Student: The target is a PqqD family protein from unclassified Chloroflexota, possibly a single domain of it: MPDQITDPLDQIYTKDPAIVARQIAGEMILVPIRQNVGDLESIYLLNETAVFAWQLLDGSITLADIRNRITNEFEVDEQNAGQDLLELMADLERVGAVVKV

The starting nanobody is: QVQLQESGGGLVQAGGSLRLSCAASERTSGSWVMGWFRQGPGKEREFAAAILLSDGITYYADSVKGRFTISRDNDKNTVYLQMNSLKPDDTAVYYCAAVKIRGLVRVPDPNDYDYWGQGTQVTVSS

Here is the predicted structure of the unmutated complex.
Amino acid sequence: MPDQITDPLDQIYTKDPAIVARQIAGEMILVPIRQNVGDLESIYLLNETAVFAWQLLDGSITLADIRNRITNEFEVDEQNAGQDLLELMADLERVGAVVKV
Amino acid sequence: QVQLQESGGGLVQAGGSLRLSCAASERTSGSWVMGWFRQGPGKEREFAAAILLSDGITYYADSVKGRFTISRDNDKNTVYLQMNSLKPDDTAVYYCAAVKIRGLVRVPDPNDYDYWGQGTQVTVSS
Repeated sequence: MPDQITDPLDQIYTKDPAIVARQIAGEMILVPIRQNVGDLESIYLLNETAVFAWQLLDGSITLADIRNRITNEFEVDEQNAGQDLLELMADLERVGAVVKV
Repeated sequence: QVQLQESGGGLVQAGGSLRLSCAASERTSGSWVMGWFRQGPGKEREFAAAILLSDGITYYADSVKGRFTISRDNDKNTVYLQMNSLKPDDTAVYYCAAVKIRGLVRVPDPNDYDYWGQGTQVTVSS
């Protein structure tokens, strides 16, 4: 059924291997640079929570699992963590930094 | 609340240099990006340069790479844009911008910056 409703938190993502990532000491910053756009002006910076989520995108765990780890590590409730995570994933997917498994 | 004040704009002949300054009213410690955007006559505002205040990592638009250098003095809450080898096409109002990273920030996207200065005019004559 093409109209079946799927919980977006059941999705599994992995990083696009063409993305260059840098973690800067003391600062949780990821700067994906896509070769196929050829444009360093498409540089993205991630805050601490987003870097934590990014590091867990290994193609093996769901967004629900990542949300639960976020609530264990940060002072955020489950609903807000899930919402923030889905917004982050939409941004990362739009810019080609992640792919669904 | 952060207020940004630019200075250092003016008129310069092609091949010349200018140094812009942007002073922040409050300490912008932590995960902040400060940078410069410019808007030439009849053009949209475009990214020029940015710096991550925590570690000093810099980002440049291709059009200014090698000619412009962004730097910071965290003790003075100030960033600088050294503009060398200026060309008439560099004529623009230069705006300082800043944002505290709250998730994902697209460095060249002016819509991701929360704080803006009033702009300083740079005019490069032939």

Tutor: All structures and binding effects here are computed predictions, not measurements.

Student: Numbering each chain sequentially, is the nanobody's R106G mutant predicted to be the better binder?

Tutor: Yes, predicted better, so it becomes the parent. In CDR3, R106 lies against target Y44, whereas glycine only grazes I43 and Y44. Binder L104 also gains contact with target D91. Shedding the long side chain may let the loop settle more closely.

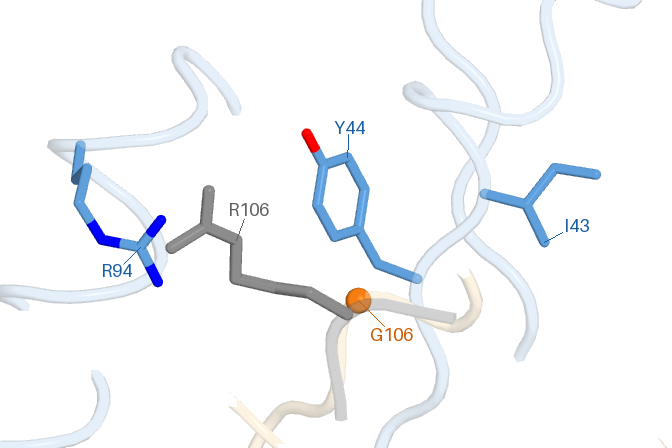
R106G beside target I43, Y44 and R94, with the old side chain gray, the new one orange and target residues blue. Throughout, dashed lines are the polar contacts of just the one model drawn; the description keeps to bonds found in a majority of the models.

Student: Would L104F with V107I be worth keeping?

Tutor: No, predicted binding declines, and the parent stays. In CDR3, F104 keeps leucine's contacts with target Y44, L46, D91 and L92 and adds V95. I107 keeps valine's backbone hydrogen bond to target I43 and its contact with L45. Binder D109 even gains a salt bridge to target R94. These contacts don't explain the decline, and neither swap can be blamed alone.

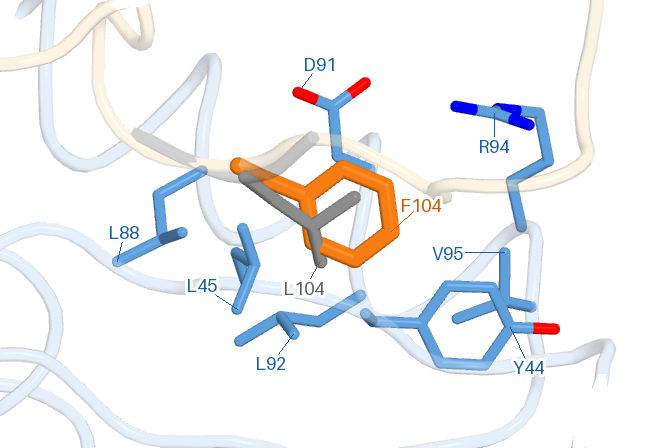
L104F among target Y44, D91, L92 and V95.

Student: Up, down or flat: how does G103I affect binding?

Tutor: Sharply down in the prediction, so G103 stays. This CDR3 glycine makes a backbone hydrogen bond with target N47, and the mutant cannot be placed reliably on the target. Isoleucine branches right beside the backbone, which may hinder the shape needed for that bond.

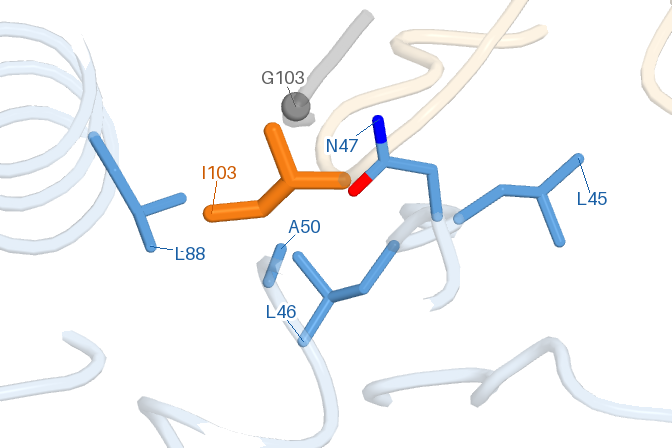
G103I overlaid on the parent's pose, near target L46, N47, A50 and L88.

Student: Is P108N predicted to bind better?

Tutor: Yes, and it is the new parent. The CDR3 proline rests against target L40 and E41. Asparagine instead hydrogen-bonds to the E41 backbone, and binder V107 gains side-chain contact with target I43. Proline cannot donate a hydrogen bond, so a donor plausibly suits this target loop better.

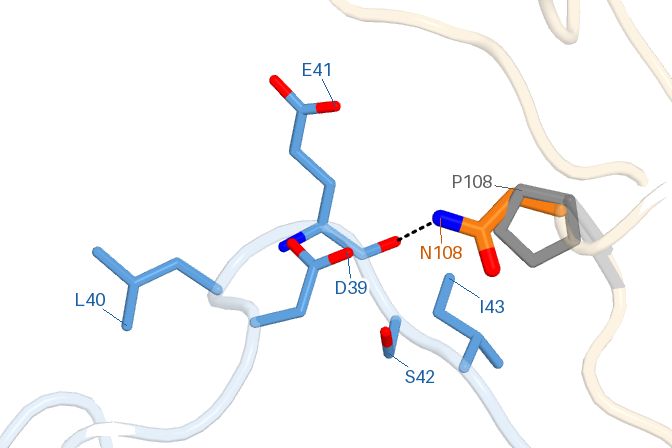
P108N beside target L40, E41, S42 and I43.

Student: Would L52F, S54T, D55N and R102L together be worth adopting?

Tutor: No, modelled binding declines, so we keep the parent. In CDR2, F52 adds target L45 to leucine's contact with E27, and N55 removes a negative charge near E27. CDR3 position 102 only brushes target N47 either way. However, T54 loses serine's hydrogen bond to E27, and binder S31 loses its own. Those losses may outweigh the gains, though no swap is isolated.

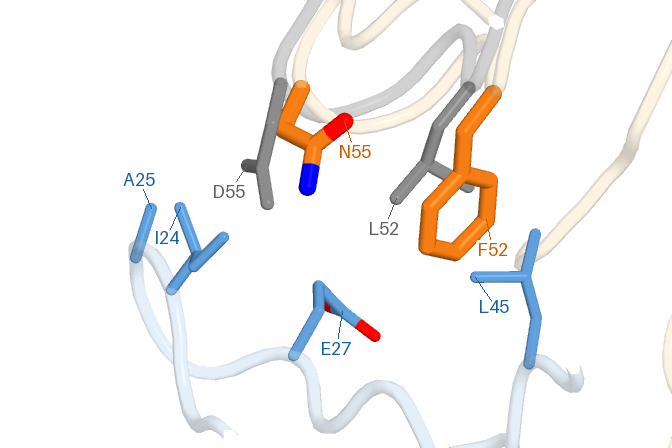
D55N and L52F near target I24, A25, E27 and L45.

Student: Up, down or flat for T28L?

Tutor: Flat, as predicted, and the parent is unchanged. Neither threonine nor leucine at this CDR1 position makes lasting contact with the target, so the extra hydrophobic surface has no apparent partner.

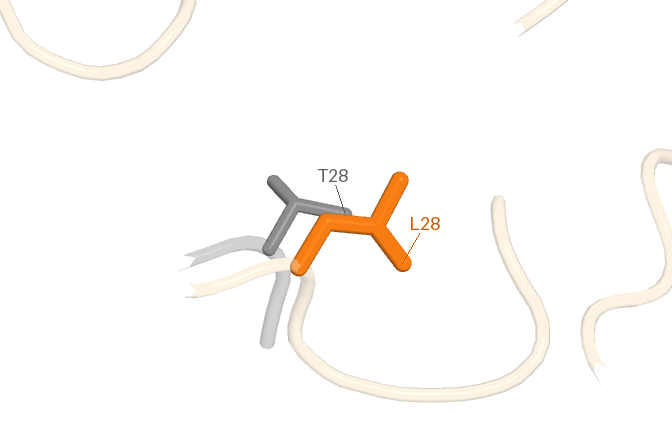
T28L, with no target residue near enough to draw.

Student: Is the mutant with S31R and I57N predicted to be the better binder?

Tutor: Yes, predicted better, and both swaps carry forward. In CDR1, S31 hydrogen-bonds to target E27. Arginine forms a salt bridge with E27, hydrogen-bonds to the L46 backbone and lies against N47. In CDR2, N57 gives up isoleucine's close contact with target I24. Elsewhere, binder L104 reaches target V95, while binder Y59 loses target I29 and binder I101 loses a backbone bond to N47. Arginine's charge and reach are the likeliest source of the gain, but the swaps arrive together.

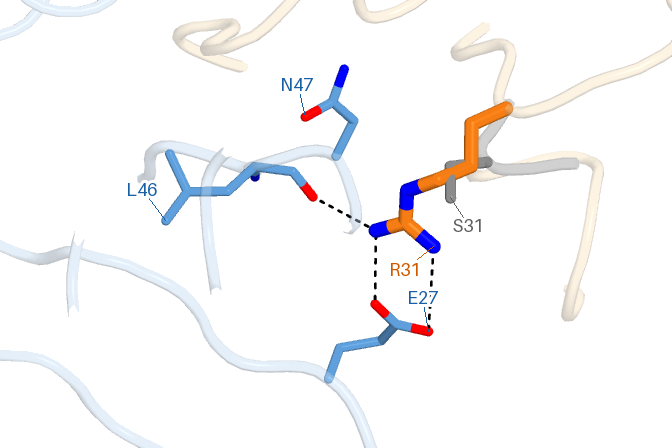
S31R with target E27, L46 and N47.

Student: Would V105I be worth keeping?

Tutor: Not especially; predicted binding barely changes, so V105 stays. Both residues hold this part of CDR3 to target L45 through a backbone hydrogen bond. Isoleucine adds side-chain contact with L45, while binder L104 loses target V95. The backbone bond seems to matter more than the extra carbon.

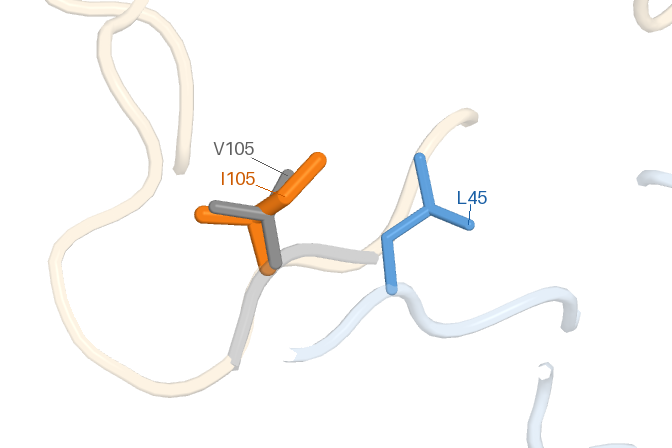
V105I next to target L45.

Student: Does D112F send binding up, down or flat?

Tutor: Flat in the model, and we stay with the parent. CDR3's D112 forms a salt bridge with target R94. Phenylalanine trades that for contact with target Y44, and binder L104 loses V95. The exchange may simply balance out.

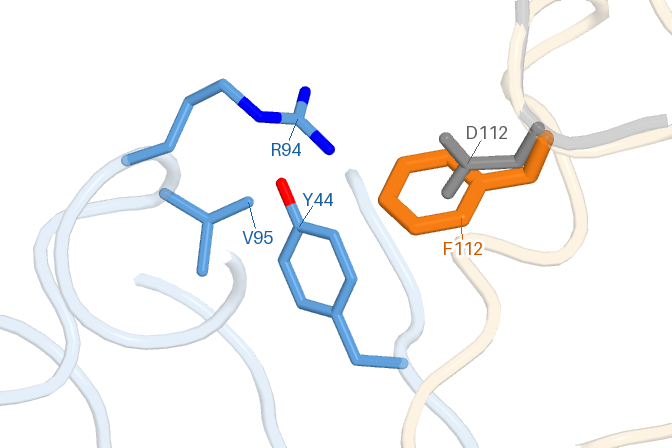
D112F near target Y44, R94 and V95.

Student: Is the combination of W32T, M34V, D55T and G103L predicted to bind better?

Tutor: Yes, and it becomes the parent. CDR1 positions 32 and 34 have no persistent target contact before or after. In CDR2, T55 removes an acid that sits against target E27. In CDR3, L103 keeps the backbone bond to target N47 and adds contacts with helix residues D84, E87 and L88. Binder R102 gains a salt bridge to D84, though L104 loses target V95.

Less repulsion and more helix contact could both help, and no swap earns the credit alone. Leucine branches farther from the backbone than isoleucine, which might explain why it is accommodated at 103, although the surrounding sequence also differs.

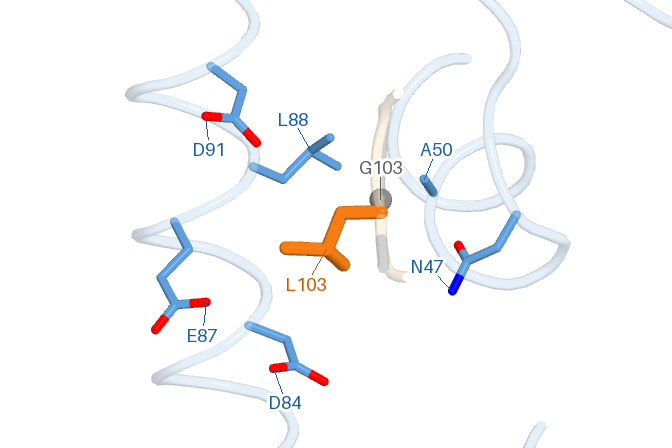
G103L among target N47, D84, E87 and L88.

Student: Would L104Y be worth adopting?

Tutor: No, predicted binding falls steeply, so L104 stays. The leucine nestles among target Y44, L46, D91 and L92. Tyrosine keeps the others but loses L92. A rigid ring with a polar tip probably fits this largely hydrophobic patch poorly, and the decline in the mutant containing F104 is consistent with a shape problem.

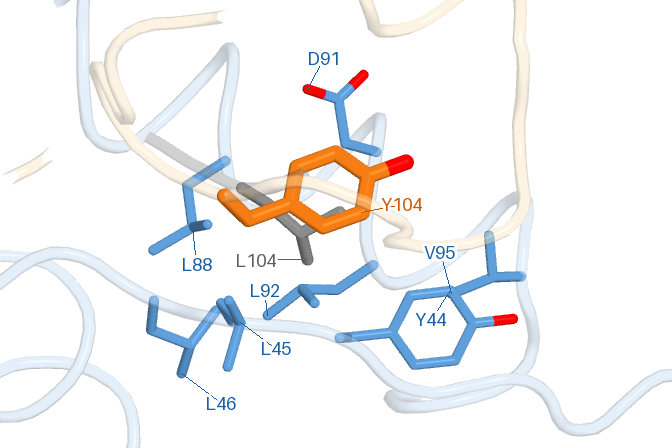
L104Y among target Y44, L46, D91 and L92.

Student: Up, down or flat for R31V, N57K, R102K and L103T together?

Tutor: Far down in the prediction, and the parent stands. No dependable binding pose emerges, so I can only reason from the parent. Valine cannot replace R31's salt bridge to target E27. Lysine keeps R102's charge but may not reproduce its bridges to target D84 and E87. Threonine puts a branch beside the backbone at 103, as isoleucine does. N57 has only glancing contacts to lose. Any of the swaps could contribute.

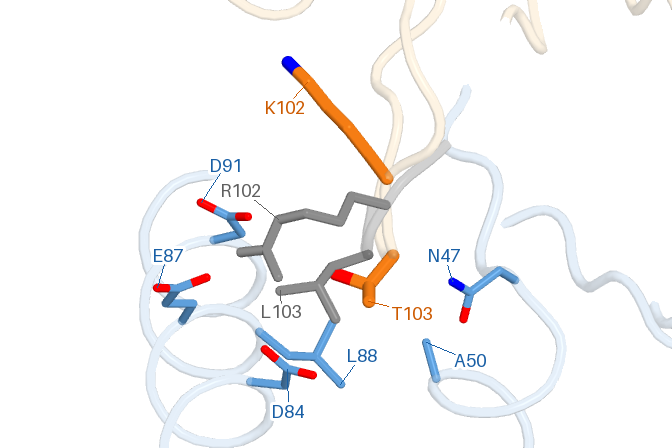
L103T and R102K near target N47, D84, E87 and L88.

Student: Is L104D predicted to be the better binder?

Tutor: No, predicted much worse, so leucine remains. Aspartate touches target Y44, L88 and D91 but loses L46 and L92, and it puts a negative charge beside D91. Binder I101 also loses target L46, while T55 gains contact with E27. Lost hydrophobic contact and charge repulsion are both plausible causes.

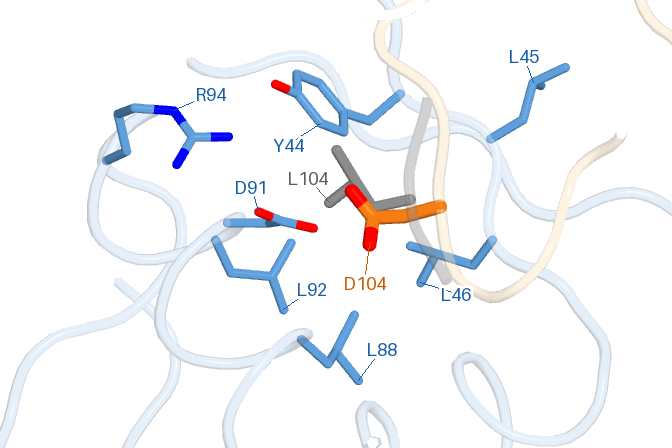
L104D among target Y44, L46, L88, D91 and L92.

Student: Would R31K be worth keeping?

Tutor: Not especially; computed binding is about the same, and R31 stays. Lysine preserves the salt bridge to target E27 and the hydrogen bond to the L46 backbone, losing the contact with N47. That suggests either long, positive side chain can serve here.

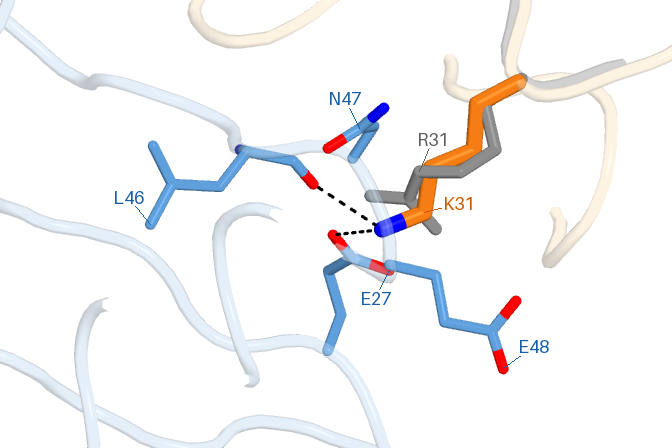
R31K with target E27, L46 and N47.

Student: Up, down or flat for R31S, N57K, R102H and L104Y together?

Tutor: Strongly down, by prediction, so none carries forward. The model finds no trustworthy placement. Serine removes the charge facing target E27, and histidine, shorter and mostly neutral, is unlikely to replace R102 at target D84 and E87. The effect of K57 is unclear. L104Y alone already causes a large predicted drop, so this result says little about the other swaps.

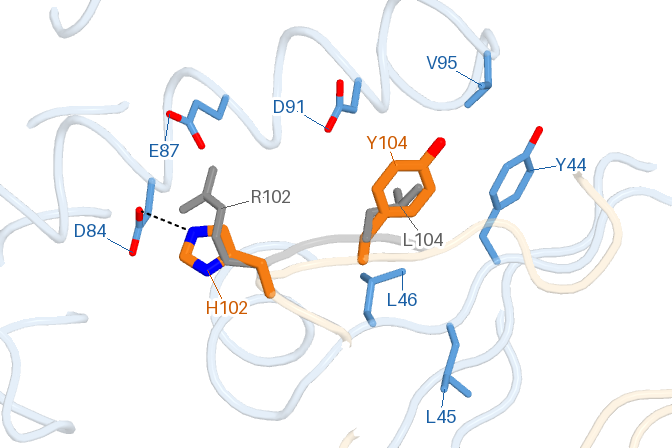
L104Y and R102H near target Y44, L46, D84, E87 and D91.

Student: Is N57S with N108K predicted to bind better?

Tutor: No, predicted comparable, and the parent is retained. Like asparagine, S57 only skims target I24, A25 and E27. K108 keeps the hydrogen bond to the target E41 backbone and leans on E41 instead of S42, while binder T55 gains contact with E27. The positive charge brings no evident benefit in this pairing.

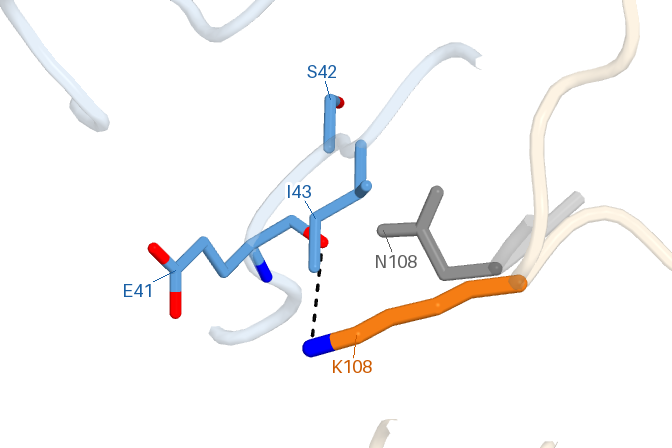
N108K beside target E41, S42 and I43.

Student: Would N108Q be worth adopting?

Tutor: Not especially; predicted binding hardly moves, so N108 stays. Glutamine still rests against target S42, but it hydrogen-bonds to S42 and the I43 backbone instead of E41. Binder V107 loses its side-chain contact with I43. This target loop appears to accept several arrangements of hydrogen bonds.

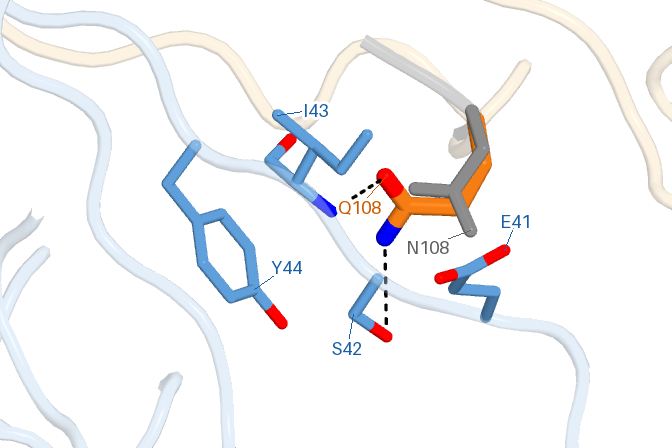
N108Q beside target E41, S42 and I43.

Student: Which design comes out best overall?

Tutor: The current parent, carrying S31R, W32T, M34V, D55T, I57N, G103L, R106G and P108N. It is predicted to bind far better than the start, with a confidently modelled interface.

Its sequence is: QVQLQESGGGLVQAGGSLRLSCAASERTSGRTVVGWFRQGPGKEREFAAAILLSTGNTYYADSVKGRFTISRDNDKNTVYLQMNSLKPDDTAVYYCAAVKIRLLVGVNDPNDYDYWGQGTQVTVSS

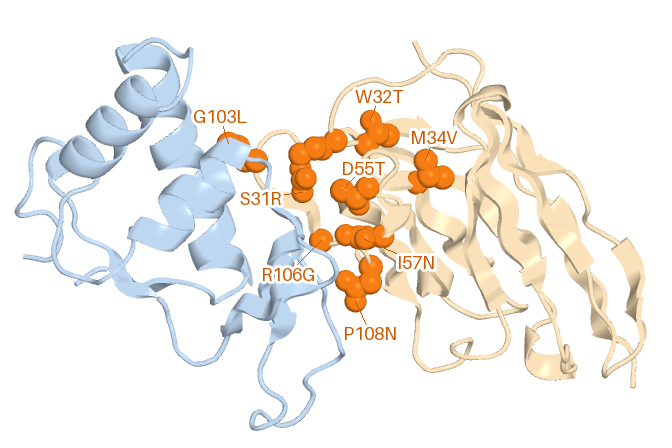
The whole final complex, with the target pale blue, the binder pale orange and side chains that differ from the start as orange spheres.

Student: What does this target want from a binder?

Tutor: The predictions favor a CDR3 whose backbone pairs with the target, with binder 103, 105 and 107 bonding to target N47, L45 and I43. Hydrophobic side chains support this: binder I101 against target L45 and L46, binder Y59 and V107 against I43 and L45, and especially binder L104 among Y44, L46 and L92. Leucine at 103 reaches the helix around target L88.

They also favor positive charges facing the target's acids, with arginine or lysine at binder 31 for E27 and arginine at 102 for D84 and E87. Glycine suits binder 106, and a polar hydrogen-bond donor suits 108.

They argue against aromatic or acidic residues at binder 104 and isoleucine at 103. More tentatively, since the evidence comes from combined swaps, they disfavor threonine at 103, an acid beside target E27, and giving up the positive charges at binder 31 and 102.